Biochemist: The target is a NIPSNAP domain-containing protein: MRPPHRLSRGILVDAISQLRMYTIQEGKMAEWLDGWTRGVLPLRRKFGFRIDGAWIVPDGNRFIWILSYDGPDGFEARDAAYYDSPDRKSMTPDPGPLIEKSENWFVTAAIKNPRVE

The starting binder is an antibody Fv, numbered sequentially along each chain: VH: QVQLQQSGPRLVRPSQTLSLTCAISGDSVSNTRSIWSWIRQSPSRGLEWLGRTFYNGRWINDYAVSVKSRITVNPDTSRNQFTLQLNSVTPEDTALYYCARRYSVEVGGTEEKEYYWGQGTLVTVSS VL: QSALTQPASVSGSPGQSITISCTGTSSNIGLYNSVNWYQQHPDKAPKVLLYENSKRPSGVSSRFSGSKSGNTASLTISGLQAEDQADYHCSSWTINSTLVFGGGTKLTVL

Structure prediction before any mutation:
């Protein structure tokens, strides 16, 4: 696969990845998934984020996802731009209020290619 | 220390609107860790959850299907209270009405839930 | 016609363990881990004993424990005491963002 941030010397630049774990308000997981899938996911992609995975953890009503970014402005600046954008602020339905608690961590790969590719 | 003080009429005629108030001390109605609910109890129907309101960037309301067409739960930040309005009551709405709070708190890095119920208000719907 | 089914009554002697069941469907108890258990003494508001199937709020005795298998949740009271004589209720969130209750169980301590 062609590297997403290729310089003229052919050096690959690793993406910055963040794991997010949300505790979803009781009774709201179905609504959360609908809003995240239809709004958050496509808008994150429009802003240049790659979504590495998303999972439901039934215990504790949790949702886990990993997003990555390798653009020149950096993960934090792009994340701020996403939240400041008119499309995010006017997102309908807005799933953000369904998050009771949010925890996140920047993560690094423990293995180079988990799919042997 | 949270306390919930309920007030409102104890007798309502059929077809009128039942209105109850739950005044909050020791917390803010807009506290994002708190959920505010109305529950009622009668001998014939047992416990019935009526609805909730909570703030997390926006106000969210959820209502029981059985009353969804007649109910409104309104937060009031200026008076630090939340109200129940139930329109077009019938004798079947006679019950003991409770307001309640569920609070999420972090203790030692672990999320825990705390619950508090108001004293209850017996409302009779009768001609 | 409670959305969740509980036995109308159970009884036990001091020191025994007893279990109260609460059965729902795949759209409520079977869907999430959101069962609450409540104790209610006469003329008192219900008190939450357990939330999220098995977690105890601060101040609730470890004699109260909970579990879930499929669409059925269970409250177990070990070391039964006279003050445990009360009504016990269960609740669960549903797929439609509503809370539903069981019909209640009267526990008699003999």
């Amino acid at each position: 696969m062609r590297p997403p941030h290729r310089l003229s010397r052919g050096i690959l630049v690793d993406a910055i990845s963040q794991l997010r774990m949300y505790t979803i308000q009781e009774g709201k997981m179905a609504e959360w998934l609908d809003g995240w899938t239809r709004g958050v996911l496509p808008l994150r992609r429009k802003f240049g984020f790659r979504i590495d995975g998303a999972w439901i953890v039934p215990d504790g009503n949790r949702f886990i996802w990993i997003l990555s970014y390798d653009g020149p402005d950096g993960f934090e600046a792009r994340d701020a731009a996403y939240y400041d954008s008119p499309d995010r602020k006017s997102m309908t339905p807005d799933p953000g209020p369904l998050i009771e608690k949010s925890e996140n961590w920047f993560v690094t790969a423990a293995i180079k290619n988990p799919r042997v590719e | 220390q949270v306390q919930l003080q309920q007030s409102g009429p104890r007798l309502v005629r059929p077809s009128q609107t039942l209105s109850l108030t739950c005044a909050i001390s020791g917390d803010s109605v807009s506290n994002t860790r708190s959920i505010w609910s109305w529950i009622r109890q009668s001998p014939s129907r047992g416990l019935e959850w009526l609805g909730r309101t909570f703030y997390n960037g926006r106000w969210i309301n959820d209502y029981a299907v059985s009353v969804k067409s007649r109910i409104t739960v309104n937060p009031d930040t200026s008076r630090n209270q939340f109200t129940l309005q139930l329109n077009s009551v019938t004798p079947e709405d006679t019950a003991l009405y409770y307001c309640a709070r569920r609070y999420s708190v972090e203790v030692g890095g672990t999320e825990e839930k705390e619950y508090y119920w108001g004293q209850g208000t017996l409302v009779t719907v009768s001609s | 016609q409670s959305a969740l089914t509980q036995p109308a009554s159970v009884s036990g002697s001091p020191g025994q363990s007893i279990t109260i069941s609460c059965t729902g469907t795949s759209s409520n108890i079977g869907l999430y881990n959101s069962v609450n258990w409540y104790q209610q003494h006469p003329d008192k508001a219900p008190k939450v004993l357990l939330y999220e199937n098995s977690k105890r709020p601060s101040g609730v005795s470890s004699r109260f424990s909970g579990s879930k298998s499929g669409n059925t949740a269970s409250l177990t009271i070990s070391g039964l005491q006279a003050e445990d004589q009360a009504d016990y209720h269960c609740s669960s969130w549903t797929i439609n963002s509503t809370l539903v209750f069981g019909g209640g169980t009267k526990l008699t301590v003999l």

Where do they meet?

Structural biologist: Mainly at two target stretches, Gln25 to Met29 and Pro97 to Lys101, which offer exposed backbone, a proline ring and mixed charges. All structures and binding effects here are model predictions, and experiments might disagree.

Biochemist: Call the best design so far the incumbent. The first swap is VH I35T, in CDR-H1, where isoleucine grazes target Gln25. How does binding shift, if at all?

Structural biologist: It is predicted to shift upward, making this the incumbent. Threonine also only brushes Gln25, but VH Arg102 gains contact with target Glu26, so the benefit may be indirect.

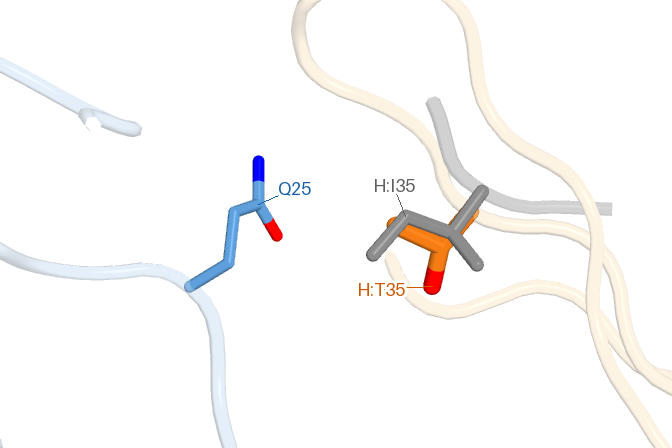
VH I35T beside target Gln25, with the old side chain gray, the new one orange and the target blue. Here and below, any dashes link polar atoms that lie close in one sampled model; the text counts only contacts that most of the models share.

Biochemist: VH Asn56, in CDR-H2, hydrogen-bonds to the backbone of target Pro97 and Ile99 and rests against that proline. Is N56M better, worse or a tie?

Structural biologist: Far worse, as modelled. No reliable pose emerges, but methionine's side chain cannot supply those hydrogen bonds, which probably matters.

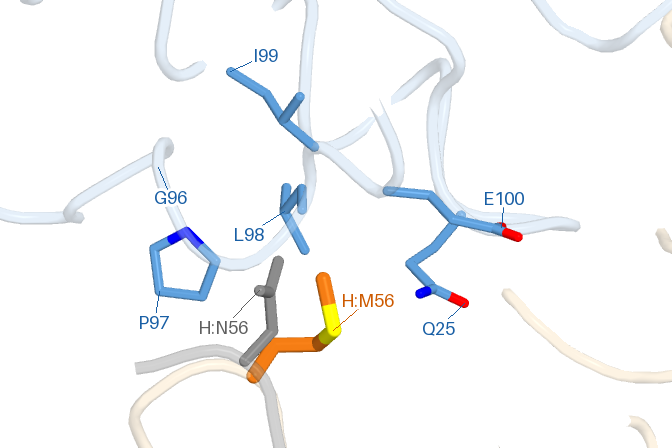
VH N56M with target Gln25 and Gly96 through Glu100.

Biochemist: And your verdict on VH N56W, replacing the same backbone-binding asparagine: tighter, looser or the same?

Structural biologist: Much looser in the prediction, with no trustworthy placement. Tryptophan can donate a hydrogen bond, but its bulky ring is unlikely to reproduce the small amide's geometry.

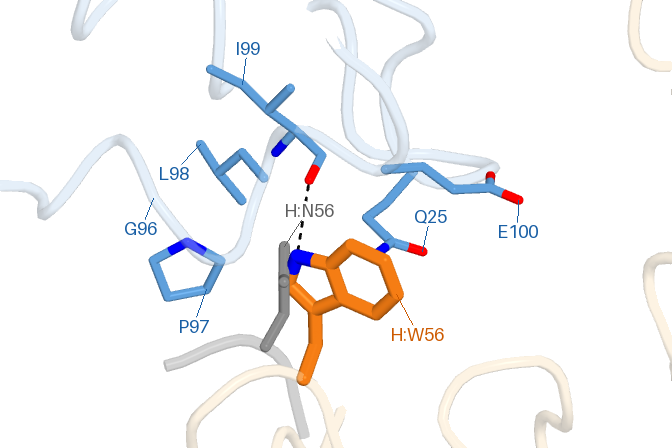
VH N56W with target Gln25, Pro97 and Ile99.

Biochemist: VH N56D puts aspartate at that backbone contact. Does it retain less affinity than the incumbent?

Structural biologist: Yes, far less predicted affinity, and its pose is uncertain. Aspartate has asparagine's shape but is charged and lacks its donor group. Together, these swaps suggest a need for a compact, neutral donor, and Asn56 stays.

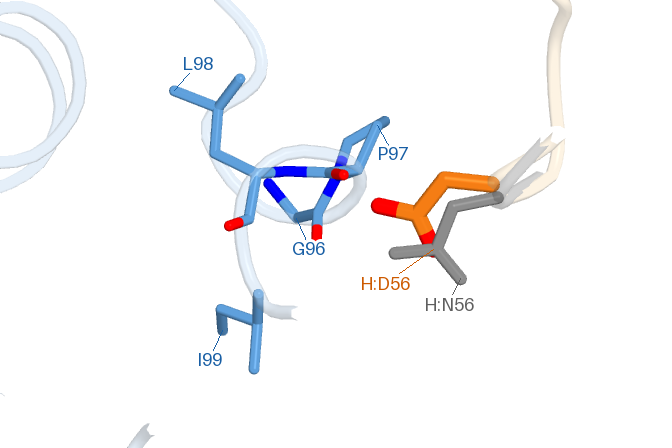
VH N56D overlaid on the earlier pose, with target Gly96 through Ile99.

Biochemist: VL Ser97, in CDR-L3, hydrogen-bonds to the backbone of target Gly27 and touches Lys28. Describe how S97W binds compared with the incumbent.

Structural biologist: It is expected to bind much more weakly, so serine stays. The new contacts are unresolved, but an indole may not fit where a small hydroxyl approaches the backbone.

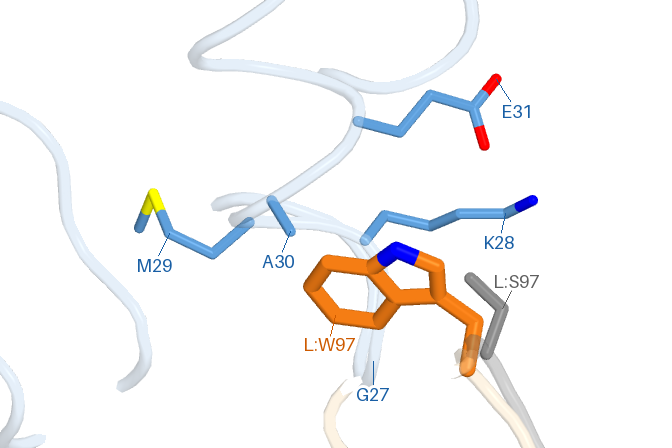
VL S97W overlaid on the earlier pose, with target Gly27 through Glu31.

Biochemist: VH Arg52, in CDR-H2, hydrogen-bonds to the backbone of target Glu26, near the similarly charged target Lys28. Does R52D favour or disfavour complex formation?

Structural biologist: The prediction strongly disfavours it and gives no dependable pose. Aspartate might attract Lys28, but it gives up arginine's reach and donor groups, which seem to count for more. The incumbent stands.

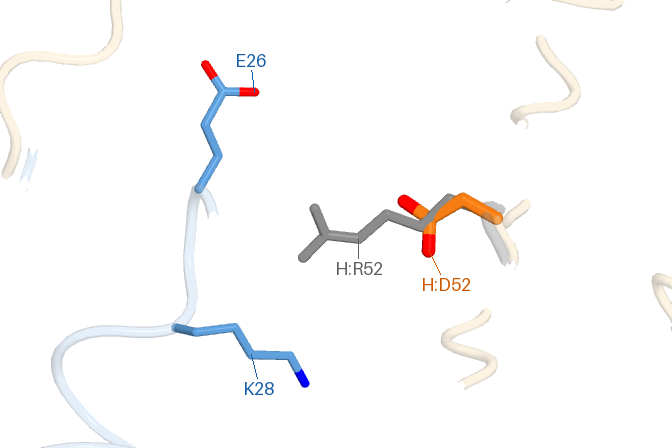
VH R52D overlaid on the earlier pose, with target Glu26 and Lys28.

Biochemist: VH Arg58, also in CDR-H2, lies against target Pro97. Can you tell me whether R58K shifts binding?

Structural biologist: Computed binding shifts upward, and the swap is kept. Lysine preserves both the charge and the Pro97 contact, so the contacts leave the gain unexplained.

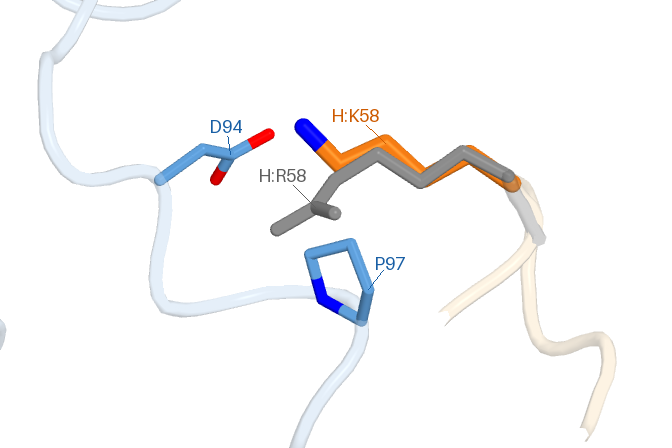
VH R58K with target Asp94 and Pro97.

Biochemist: VL Trp93, in CDR-L3, covers target Glu26 and Gly27 and hydrogen-bonds to that glutamate. Would you tag W93N better, worse or tied?

Structural biologist: Far worse by prediction, so it is dropped. The variant cannot be placed with confidence; asparagine presumably offers too little surface to replace the ring.

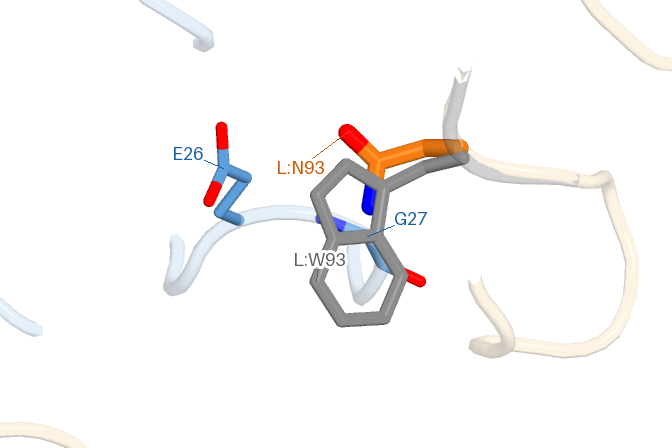
VL W93N overlaid on the earlier pose, with target Glu26 and Gly27.

Biochemist: VH Gly57, in CDR-H2, has no consistent contact with the target. Is G57R tighter, looser or the same?

Structural biologist: Tighter, as modelled, and it becomes the incumbent. Arginine reaches target Gly96, though it also approaches the positive target Arg88, and VL Tyr32 loses a hydrogen bond to the backbone of target Ala30. The added packing may outweigh both costs.

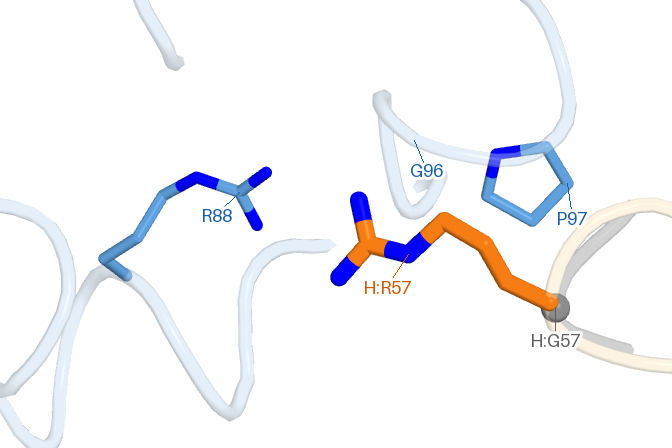
VH G57R with target Arg88, Gly96 and Pro97.

Biochemist: Back at VL Trp93, over target Glu26 and Gly27, does W93F retain less affinity?

Structural biologist: Yes, it is predicted to retain less, and tryptophan stays. Phenylalanine still touches both residues but loses the Glu26 hydrogen bond, while VL Tyr32 regains its bond to target Ala30. A ring seems to preserve the packing, with tryptophan's size or donor adding something more.

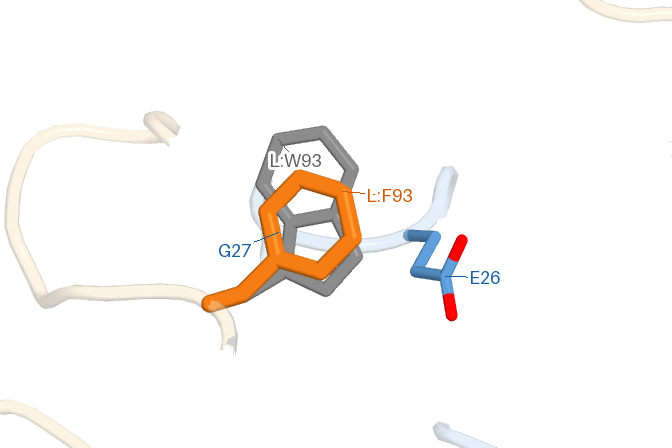
VL W93F with target Glu26 and Gly27.

Biochemist: VH Ile60, in CDR-H2, leans on target Pro97. How does I60L compare?

Structural biologist: It is expected to bind about as the incumbent does, and is not adopted. Leucine meets Pro97 too, suggesting that either branching pattern serves.

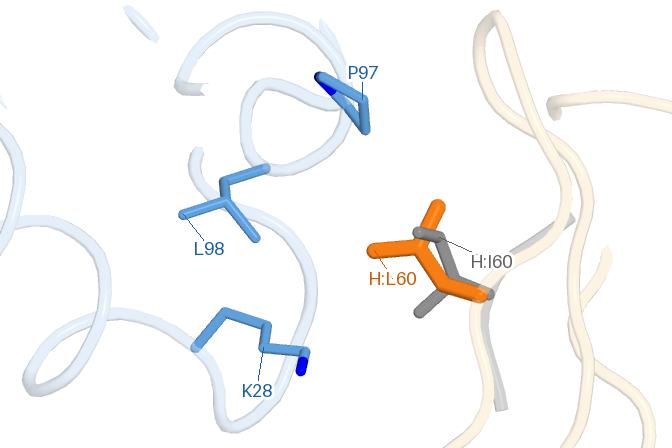
VH I60L with target Lys28, Pro97 and Leu98.

Biochemist: VH Phe54, in the same loop, sits against target Gln25. Is complex formation favoured or disfavoured by F54Y?

Structural biologist: Neither; predicted binding is about the same, so phenylalanine remains. Tyrosine keeps the Gln25 contact, and its hydroxyl apparently adds little.

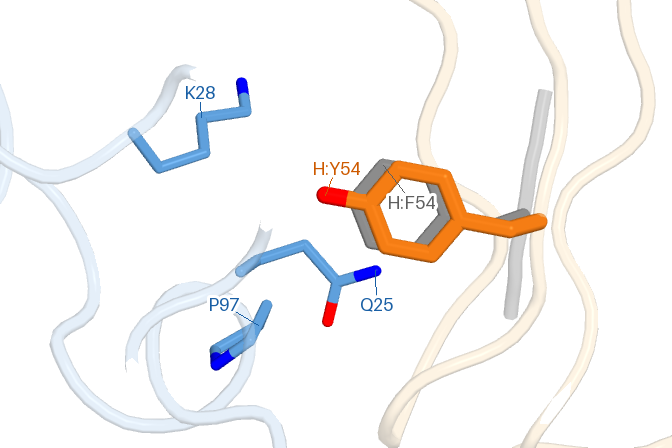
VH F54Y with target Gln25, Lys28 and Pro97.

Biochemist: The next step is VH R52K, at the arginine bonded to target Glu26's backbone. Does binding shift?

Structural biologist: Sharply downward in the prediction, so it is set aside. Yet lysine keeps that bond, and VL Tyr32 regains its bond to target Ala30. The contacts don't explain the loss, though arginine's broad, flat tip may matter.

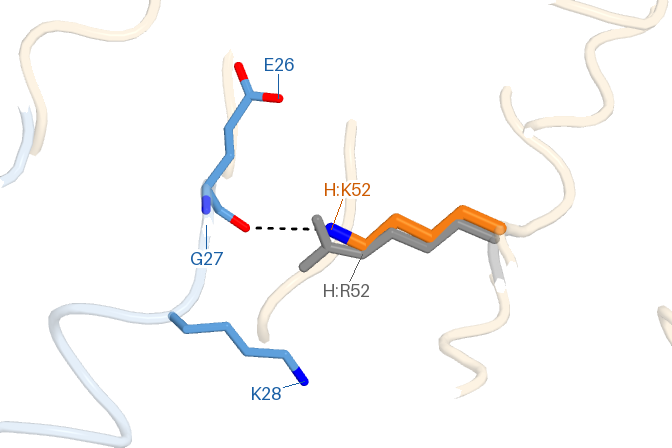
VH R52K with target Glu26, Gly27 and Lys28.

Biochemist: VH Arg102, in CDR-H3, now lies against target Glu26 and forms a salt bridge with it. Is R102P better, worse or a tie?

Structural biologist: Far worse, as computed, with no settled pose. Proline removes the charge and restricts the backbone, and either could be responsible. Arginine stays.

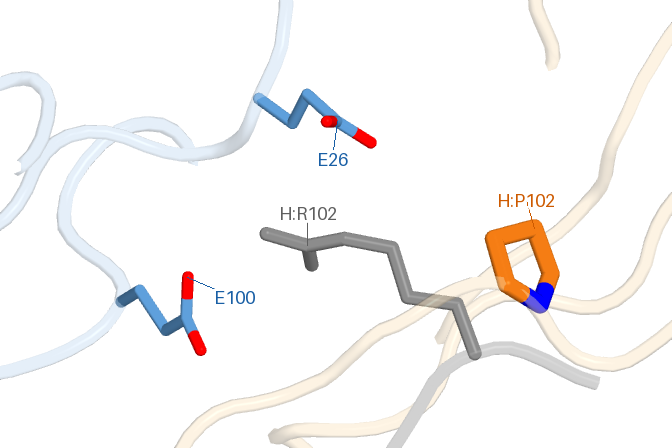
VH R102P overlaid on the earlier pose, with target Glu26 and Glu100.

Biochemist: What is the verdict on VH R52H, again at the contact with target Glu26's backbone?

Structural biologist: Predicted binding is much looser, and the placement is unreliable. Histidine is shorter and mostly neutral. Since aspartate and lysine also fall short, the position seems to need arginine's combination of reach and shape, which the incumbent keeps.

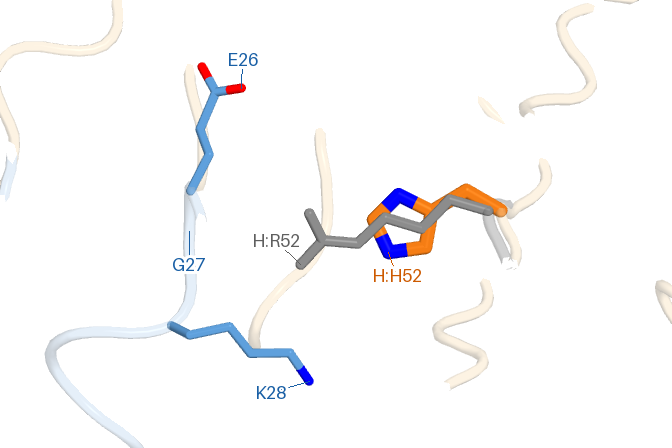
VH R52H with target Glu26, Gly27 and Lys28.

Biochemist: VH Glu111, in CDR-H3, forms a salt bridge with target Lys101 and sits near the negative target Glu100. Does E111L retain less affinity?

Structural biologist: No, it is predicted to hold more, and becomes the incumbent. Leucine nestles against target Thr23, Glu100 and Lys101. New hydrogen bonds join VH Arg33 to target Glu100's backbone, VH Gly109's backbone to target Lys101, and VH Tyr115 to target Glu26. These contacts and the relief of repulsion probably repay the lost salt bridge.

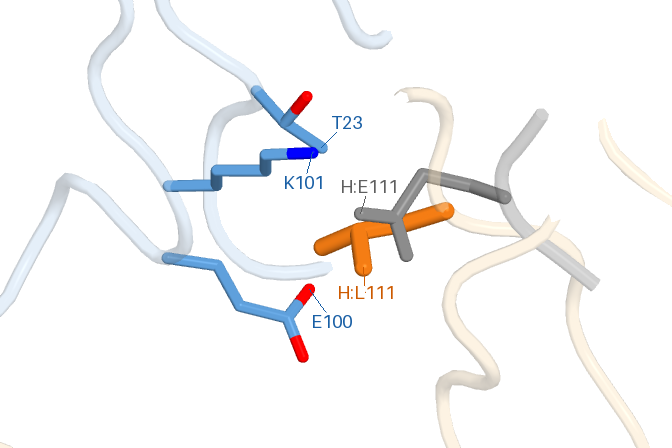
VH E111L with target Thr23, Glu100 and Lys101.

Biochemist: VL Glu52, in CDR-L2, now touches target Asp59, a like charge, and Asn61, to which it hydrogen-bonds. Describe how E52H binds.

Structural biologist: About as the incumbent does, by prediction, so glutamate stays. Histidine contacts target Glu26 and Gly60, hydrogen-bonding to the former, and VH Lys113 gains salt bridges to target Glu26 and Glu100. However, Glu26 loses its salt bridge with VH Arg102 and its hydrogen bond with VH Tyr115, and VL Tyr32 leaves target Ile56. The gains and losses may cancel.

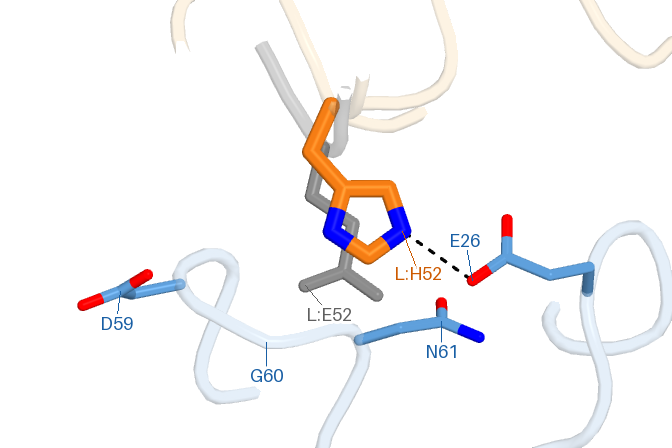
VL E52H with target Glu26, Asp59, Gly60 and Asn61.

Biochemist: Which design comes out best overall?

Structural biologist: The one carrying VH I35T, G57R, R58K and E111L, with VL unchanged. It has a confidently modelled interface and is predicted to bind far better than the start: VH: QVQLQQSGPRLVRPSQTLSLTCAISGDSVSNTRSTWSWIRQSPSRGLEWLGRTFYNRKWINDYAVSVKSRITVNPDTSRNQFTLQLNSVTPEDTALYYCARRYSVEVGGTLEKEYYWGQGTLVTVSS VL: QSALTQPASVSGSPGQSITISCTGTSSNIGLYNSVNWYQQHPDKAPKVLLYENSKRPSGVSSRFSGSKSGNTASLTISGLQAEDQADYHCSSWTINSTLVFGGGTKLTVL

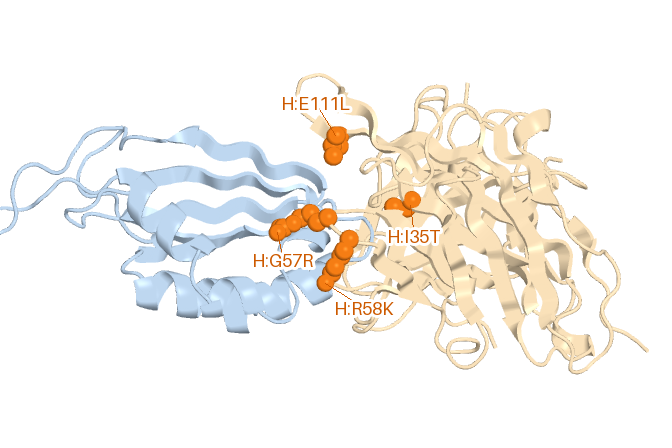
The whole final complex, with the target pale blue, the binder pale orange and side chains that differ from the start as orange spheres.

Biochemist: So what does this target want from a binder?

Structural biologist: The predictions favour well-fitted donors for its exposed backbone: VH Asn56 at target Pro97 and Ile99, VH Arg52 at target Glu26, and the small VL Ser97 at target Gly27. They also favour the broad ring of VL Trp93 and the positive VH Arg102, which finally bridges target Glu26 and Glu100.

Around that core, they prefer threonine at VH 35, arginine at VH 57, lysine at VH 58, and leucine over an acid at VH 111. Conservative swaps at VH 54 and 60 are tolerated, as is histidine at VL 52. They argue against bulk at the small backbone-binding positions, shrinking VL Trp93, proline at VH 102, and assuming that lysine or aspartate can stand in for VH Arg52 or Asn56, respectively.